Designing a minibinder for the ribosome maturation factor RimM

The target is RimM from Actinomycetes: MHDDPQQLELLRVARIGRAQGLKGEVTVRLYTDDPEWRFEPDSVLYSQDGETEYIVEGSRTFKDRWILKLEGVDDRNAAEALNGVELYGEVDDAEDMLEADEWYPKDLIGLEARLVEGNGLGLPAGQVVGKVVDVVDSPAQSLLKIRLTEPVVTGQNSKGEDVVEKTALVPFVEALVPDIDLEEQYLTLDPPGGLIPGCGMI

The starting binder has 74 residues: GKVRYPSESSLLELREIGRGLSDYEFGKIYRAVLKTFASDDPEEQEEYMRYIKSQNVPGADEVIKFIKRKLAEQ

This is the structural model for those sequences.
Amino acid sequence: MHDDPQQLELLRVARIGRAQGLKGEVTVRLYTDDPEWRFEPDSVLYSQDGETEYIVEGSRTFKDRWILKLEGVDDRNAAEALNGVELYGEVDDAEDMLEADEWYPKDLIGLEARLVEGNGLGLPAGQVVGKVVDVVDSPAQSLLKIRLTEPVVTGQNSKGEDVVEKTALVPFVEALVPDIDLEEQYLTLDPPGGLIPGCGMI
Amino acid sequence: GKVRYPSESSLLELREIGRGLSDYEFGKIYRAVLKTFASDDPEEQEEYMRYIKSQNVPGADEVIKFIKRKLAEQ
């Protein structure tokens, strides 16, 4: 068993490129999904080993590129000296970027979808419905697209051919998705009858 | 970006429209509404709305109005 004293955990955010202009700005290549938050004024970023701090004064976009101004980097020579430096942010800060009612689609895709304990269908808690394969934009709210564990025949068309459903769409709202557990890589569902093909039809 | 995870949404409106339906009947209508919203193809959206109307259930016209209103708000 590893006995780890806690260390600062870091995520790669960006890589510094060429100097932009004469006043110390740098271009960056992004690795973060949320540069607006990571580059807010007074944000602290780090070298990979965590020993050097870089404090963001501000950022802007120009022609689809991000440009960053760091404290203490005030002329072109100082900016050029940073070319190739990779900037890291704290993992805990990434978790704090989200409001309580927000999620990144990338964290939801891949989760196993299970029925919640005490679900309205009266089915066993933890029964696996499928796996999240997409988060779909919708006029009303985001939808989870879930690949069902097995395709389901839901009826026949006018030619007598089976209509087969391989996925289910579930509105991404707390009432229908009560629990999300990124550590154990699952979420729970409390669907009404008929929402999920093959699951709890009445 | 990020997606919102509200406690409830305009789904309450749909539940009220469908409150006279069994869970099975409501579920079929609801799946069709969601497929409509997930589609970028106007012809496919119309097909789902025709399906909803073909179910001949109370509130179907109101469901179709709800869909059209939400699509127009995009």

The binder's N-terminal loop runs from the target's acidic D101 and E102, past W103, to F172 through A175. Its second helix lies across target P139, L143, L169, P171 and the loop around L195. All structures and outcomes here are computed, not measured. Each design is compared with the parent sequence, the best so far, and every replacement is in the binder.

What do D23E and F37Y, both in the second helix, do to predicted affinity?

Result: They lower it sharply. E23 only grazes target G193, where aspartate sat snugly, while Y37 keeps target P139 and adds S138. The binder's N-terminal region also loses hydrogen bonds to target E174 and Q141. Either replacement could be responsible.

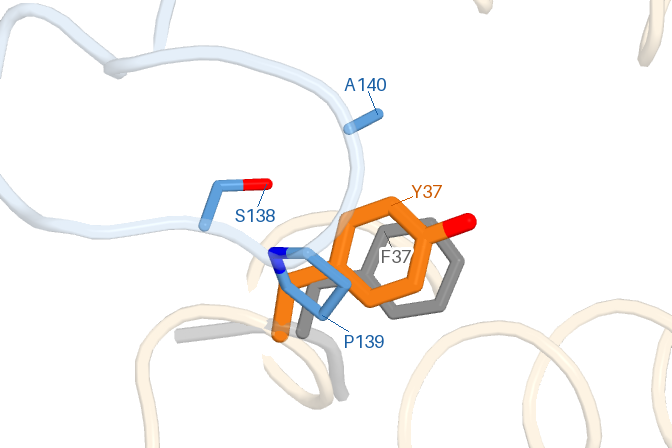
F37Y beside target S138, P139 and A140, with the old side chain gray, the new one orange and target residues blue. Only one of the repeated predictions is pictured each time, with dashes for its possible hydrogen bonds; the text counts only contacts that most of the models share.

Do Y5M and P6G, in the N-terminal loop, make a better predicted binder?

Result: Yes, they do. M5 keeps most of tyrosine's contacts, including target W103, F172 and V173. The backbone hydrogen bond at position 6 moves from target E174 to F172, and binder E8 now rests on V173 and bonds to the A175 backbone. Glycine, more flexible than proline and able to donate a backbone hydrogen bond, may let the loop settle. This becomes the parent sequence.

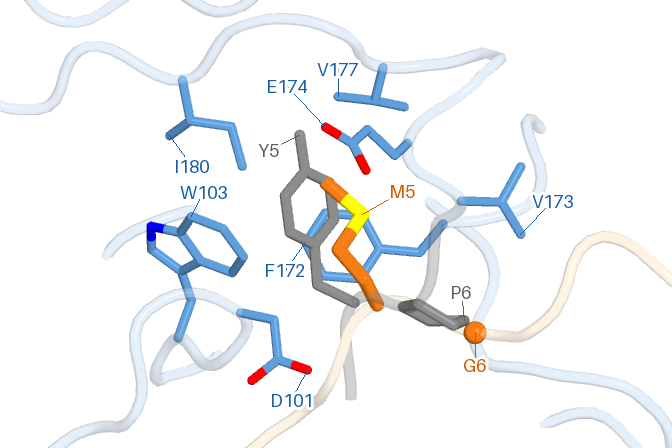
Y5M and P6G with target D101, W103, F172, V173, E174, V177 and I180.

Do K2R in that loop and K28A in the second helix damage predicted binding?

Result: They don't; binding is stable. Arginine preserves the positive charge, the salt bridge to target E102 and the contacts with L98 and Y104. Binder K28 only brushed target G194, so alanine gives up little.

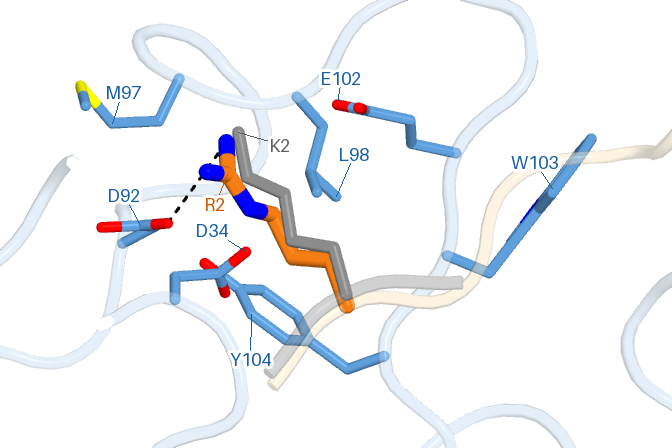
K2R with target residues including L98, E102 and Y104.

With F37Y and K70H, the latter in the fourth helix, which way does predicted binding move?

Result: Neither way. Y37 again lies against target S138 and P139, and H70, like lysine, hardly reaches the target. Tyrosine's tolerance here casts suspicion on D23E in the earlier loss, although the parent sequence has since changed.

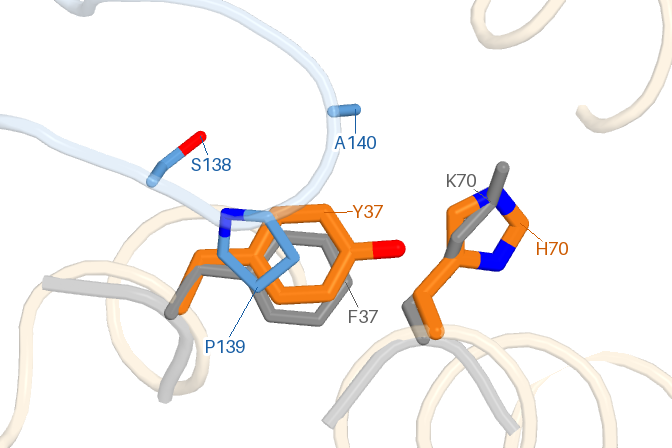
F37Y and K70H near target S138, P139 and A140.

Is predicted binding diminished by E8Y in the N-terminal loop together with K28L?

Result: Yes, diminished. Glutamate lay against target V173 and A175 and hydrogen-bonded to the A175 backbone; tyrosine merely skims V173. Position 28 stays peripheral, so the lost hold at position 8 is the likelier cause.

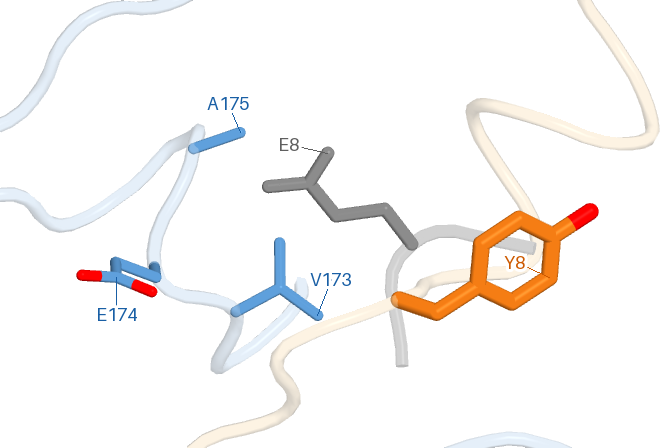
E8Y beside target V173, E174 and A175.

Are S10E in the first helix and Q74K at the C-terminus predicted to be enhancing, neutral or detrimental?

Result: Neutral. E10 reaches target A140, which serine scarcely met, while K74 lets go of target P139. These edge contacts may be minor, or may offset each other.

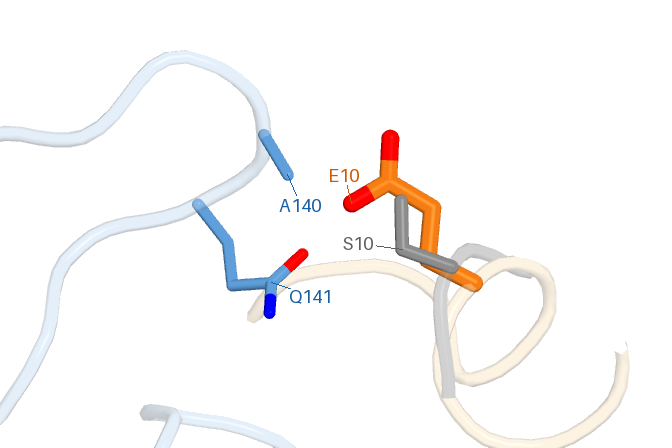
S10E beside target A140 and Q141.

What happens to predicted affinity with K2Q and E8K?

Result: It falls. Q2 stays against target L98 and Y104 but, being uncharged, forms no salt bridge to E102. K8 loses the A175 hydrogen bond, and binder V3 slips off target W103. The blame cannot be divided from this pair alone.

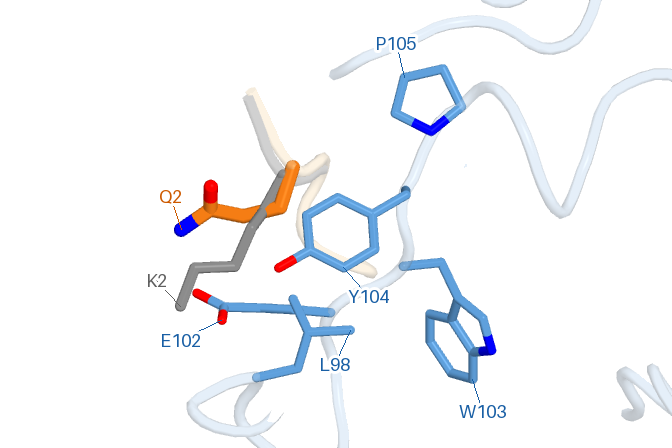
K2Q with target L98, E102, W103, Y104 and P105.

Is the binder predicted to be better with R4Q in the loop and R15K in the first helix?

Result: No, it's no different. Q4 trades salt bridges with target D101 and E102 for a hydrogen bond to D101, and still lies against those residues. A neutral polar side chain apparently suffices. Binder R15 had only a glancing contact with target P192 to lose.

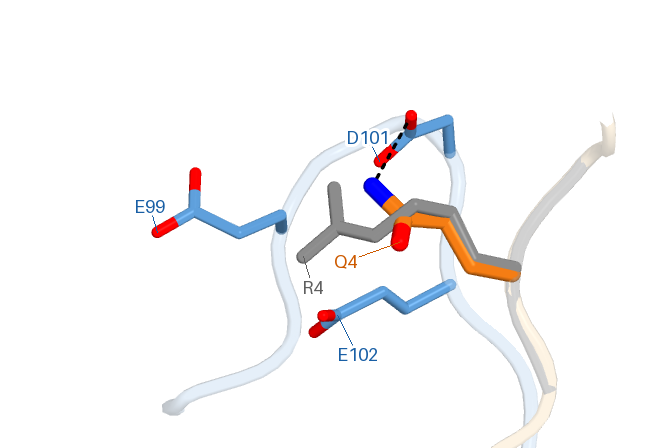
R4Q beside target E99, D101 and E102.

Do E8R and R15P harm predicted binding?

Result: They do; binding suffers. R8 has no lasting target contact, so the hold on V173 and A175 is gone, and binder L11 shifts from target L176 to A140. Proline may also disturb the first helix.

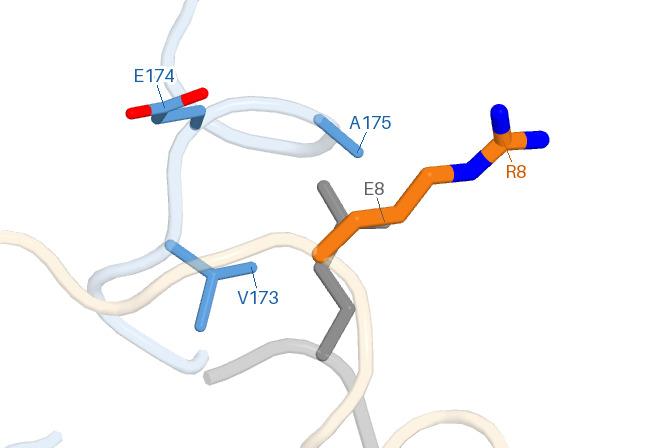
E8R with target V173, E174 and A175.

In which direction do G1A and S7K, both in the N-terminal loop, send predicted binding?

Result: Downward. Both positions touch the target only faintly before and after, position 1 near P105 and position 7 near Q141 and V173. However, binder E8 loses its contacts with target V173 and A175, which suggests an indirect effect on the loop's shape.

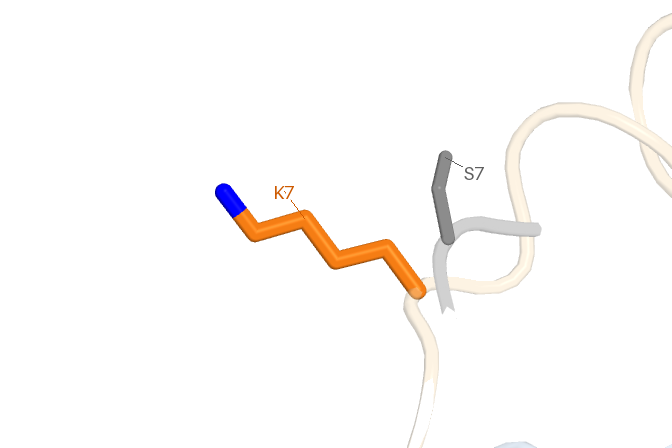
S7K, with no target residue close enough to be drawn.

Is binding expected to weaken with S10W and R15I in the first helix?

Result: Yes, it weakens. Tryptophan replaces serine's faint contacts with packing against target A140, Q141 and P171 and a hydrogen bond to Q141. Position 15 loses its slight touch on target P192, and binder Y24 leaves target M201. The contacts do not readily explain the decline.

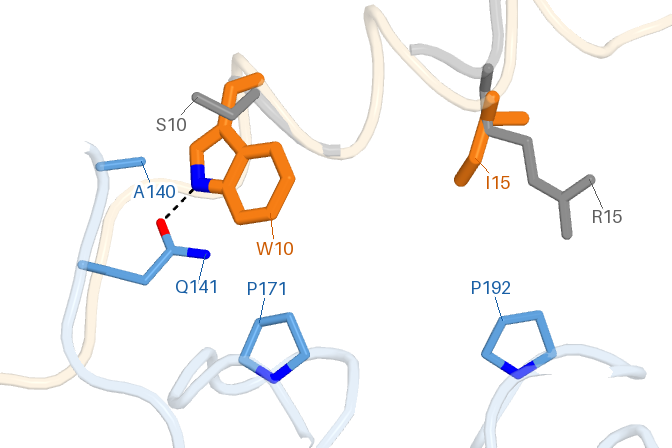
S10W and R15I with target A140, Q141, P171 and P192.

How should the predicted effect of K2F and E8N be classified?

Result: Neutral. F2 loses the salt bridge but covers target L98, E102 and Y104, so charge seems dispensable here. N8 packs less than glutamate yet keeps the hydrogen bond to the target's A175 backbone. Tyrosine, lysine and arginine all lost that bond, which suggests it is what this position contributes.

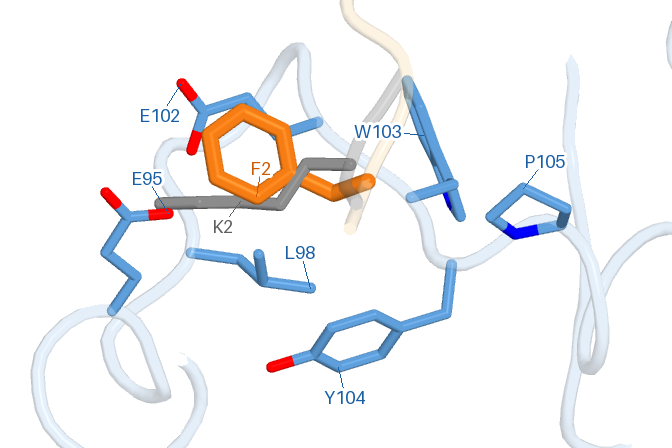
K2F with target residues including L98, E102 and Y104.

What do V3N in the loop and L71I in the fourth helix do to modelled affinity?

Result: They lower it. Valine sat among target W103, P105, V135 and F172. Asparagine keeps the backbone bond to W103 and adds a hydrogen bond to S142, but loses packing with W103 and V135. Position 71 stays marginal, so a polar amide in this hydrophobic pocket is the probable cost.

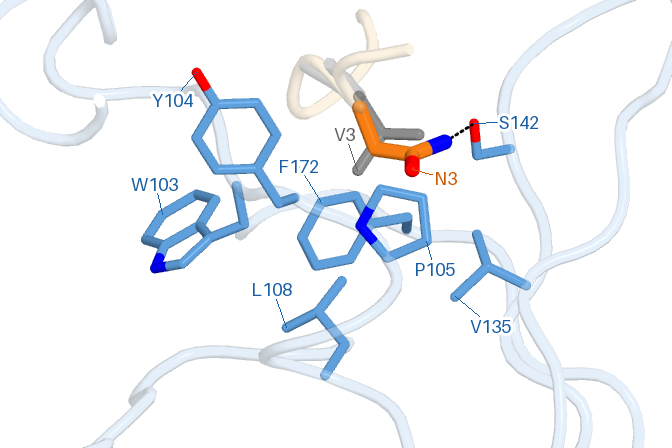
V3N among target W103, Y104, P105, L108, V135, S142 and F172.

Do L34I and A38I, in the second helix, give a better predicted binder?

Result: No, much the same. I34 adds target L143 to leucine's contacts with L169 and P171, and I38 meets L169 more firmly than alanine did. The extra hydrophobic contact brings no evident gain.

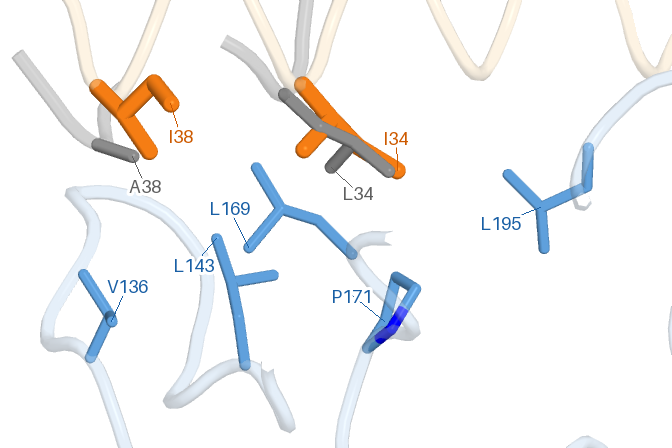
L34I and A38I with target V136, L143, L169, P171 and L195.

Is predicted binding damaged by V3A together with Y24I in the second helix?

Result: It isn't; binding holds. A3 retains the backbone bond to target W103 but packs only against F172, and I24 keeps target M201 while losing I202. Position 3 thus seems to tolerate shrinking better than polarity. Binder E8 also loses its V173 and A175 contacts, so these are not always decisive.

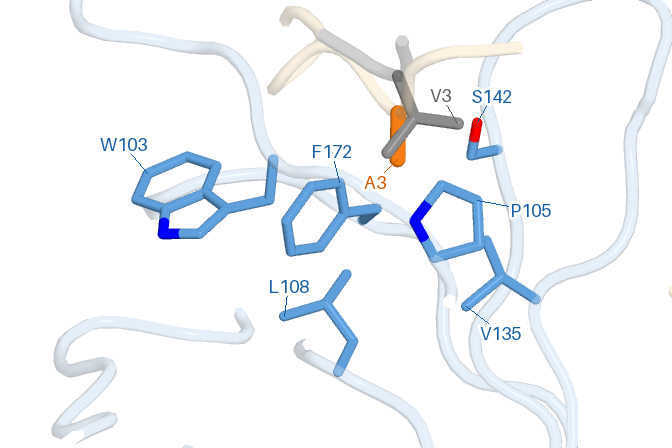
V3A among target W103, P105, L108, V135, S142 and F172.

Which way does predicted binding go with E8K and F37N?

Result: Steeply downward. K8 again lacks the hydrogen bond to target A175. N37 leaves target P139 and only brushes S138. Aromatic rings stack well against proline, and phenylalanine and tyrosine both held P139, so losing the ring plausibly compounds the loss at position 8.

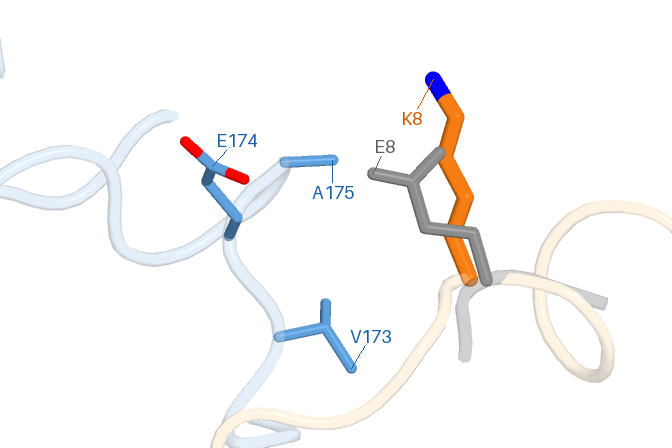
E8K near target V173, E174 and A175.

Do M5Y and Q74T diminish predicted binding?

Result: No, it is undiminished. Restored tyrosine lies against target W103, F172 and V173 as methionine did, exchanging a backbone bond to D101 for a hydrogen bond to V177. T74 keeps target P139. This hints that P6G drove the earlier gain, though it was never tested alone.

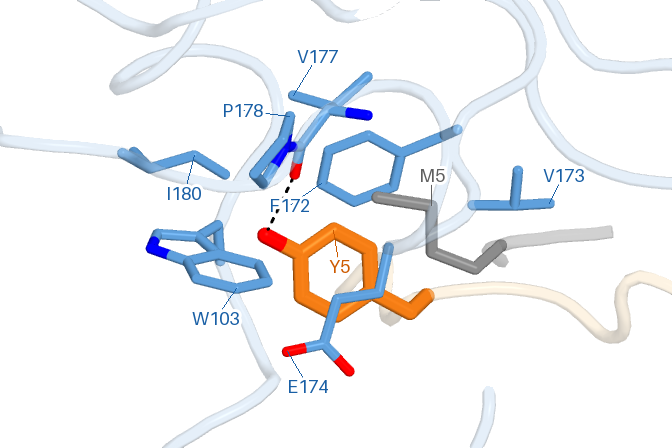
M5Y with target residues including W103, F172, V173 and V177.

Are G1S at the N-terminus and L34N in the second helix predicted to be enhancing, neutral or detrimental?

Result: Enhancing. Glycine only grazed target Y104 and P105, whereas S1 hydrogen-bonds through its backbone to target D33. N34 keeps target L169 and P171 and adds L143, while binder Y30 gains target L176 and binder F37 gains A140. The neutral design containing L34I made those same helix contacts, so they alone do not explain the gain, and neither replacement can be credited separately. This becomes the parent sequence.

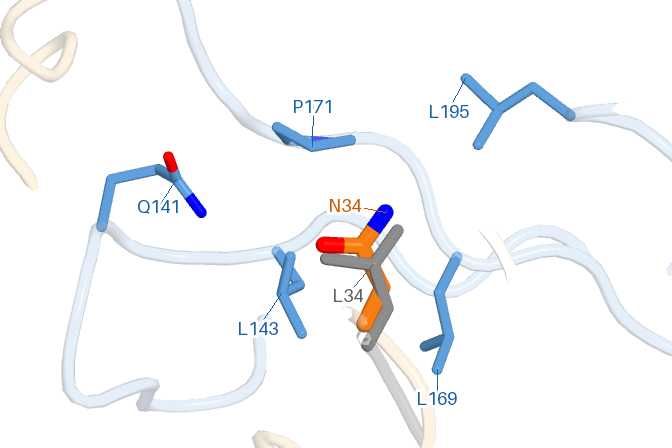
L34N with target Q141, L143, L169, P171 and L195.

The best design overall carries G1S, Y5M, P6G and L34N, and is predicted to bind far better than the start, with a confidently modelled interface: SKVRMGSESSLLELREIGRGLSDYEFGKIYRAVNKTFASDDPEEQEEYMRYIKSQNVPGADEVIKFIKRKLAEQ

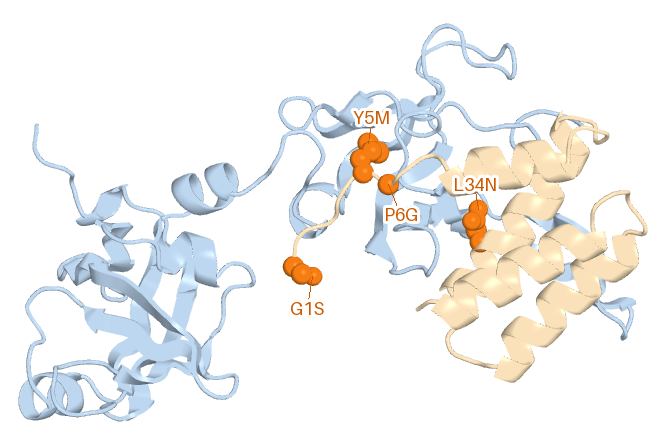
The whole final complex, target pale blue and binder pale orange, with side chains that differ from the start as orange spheres.

What, then, does RimM want from a binder? The predictions favor an N-terminal loop held by backbone hydrogen bonds to target D101, W103 and F172. They favor a nonpolar valine or alanine at binder position 3, methionine or tyrosine at 5, glycine at 6, and glutamate or asparagine at 8 to reach the target's A175 backbone. Positions 2 and 4 face acidic target residues, yet each can give up its positive charge.

In the second helix, the predictions favor an aromatic ring at binder position 37 against target P139, and the pairing of asparagine at 34 with serine at 1. The best design also retains D23, Y30, R31 and K35, which engage the target's loop around L195 and its E165, though the last three were never varied. The predictions argue against asparagine at 3 or 37 and tyrosine, lysine or arginine at 8, and counsel caution with glutamate at 23, lysine at 7, tryptophan at 10, and proline or isoleucine at 15, each seen only alongside another replacement.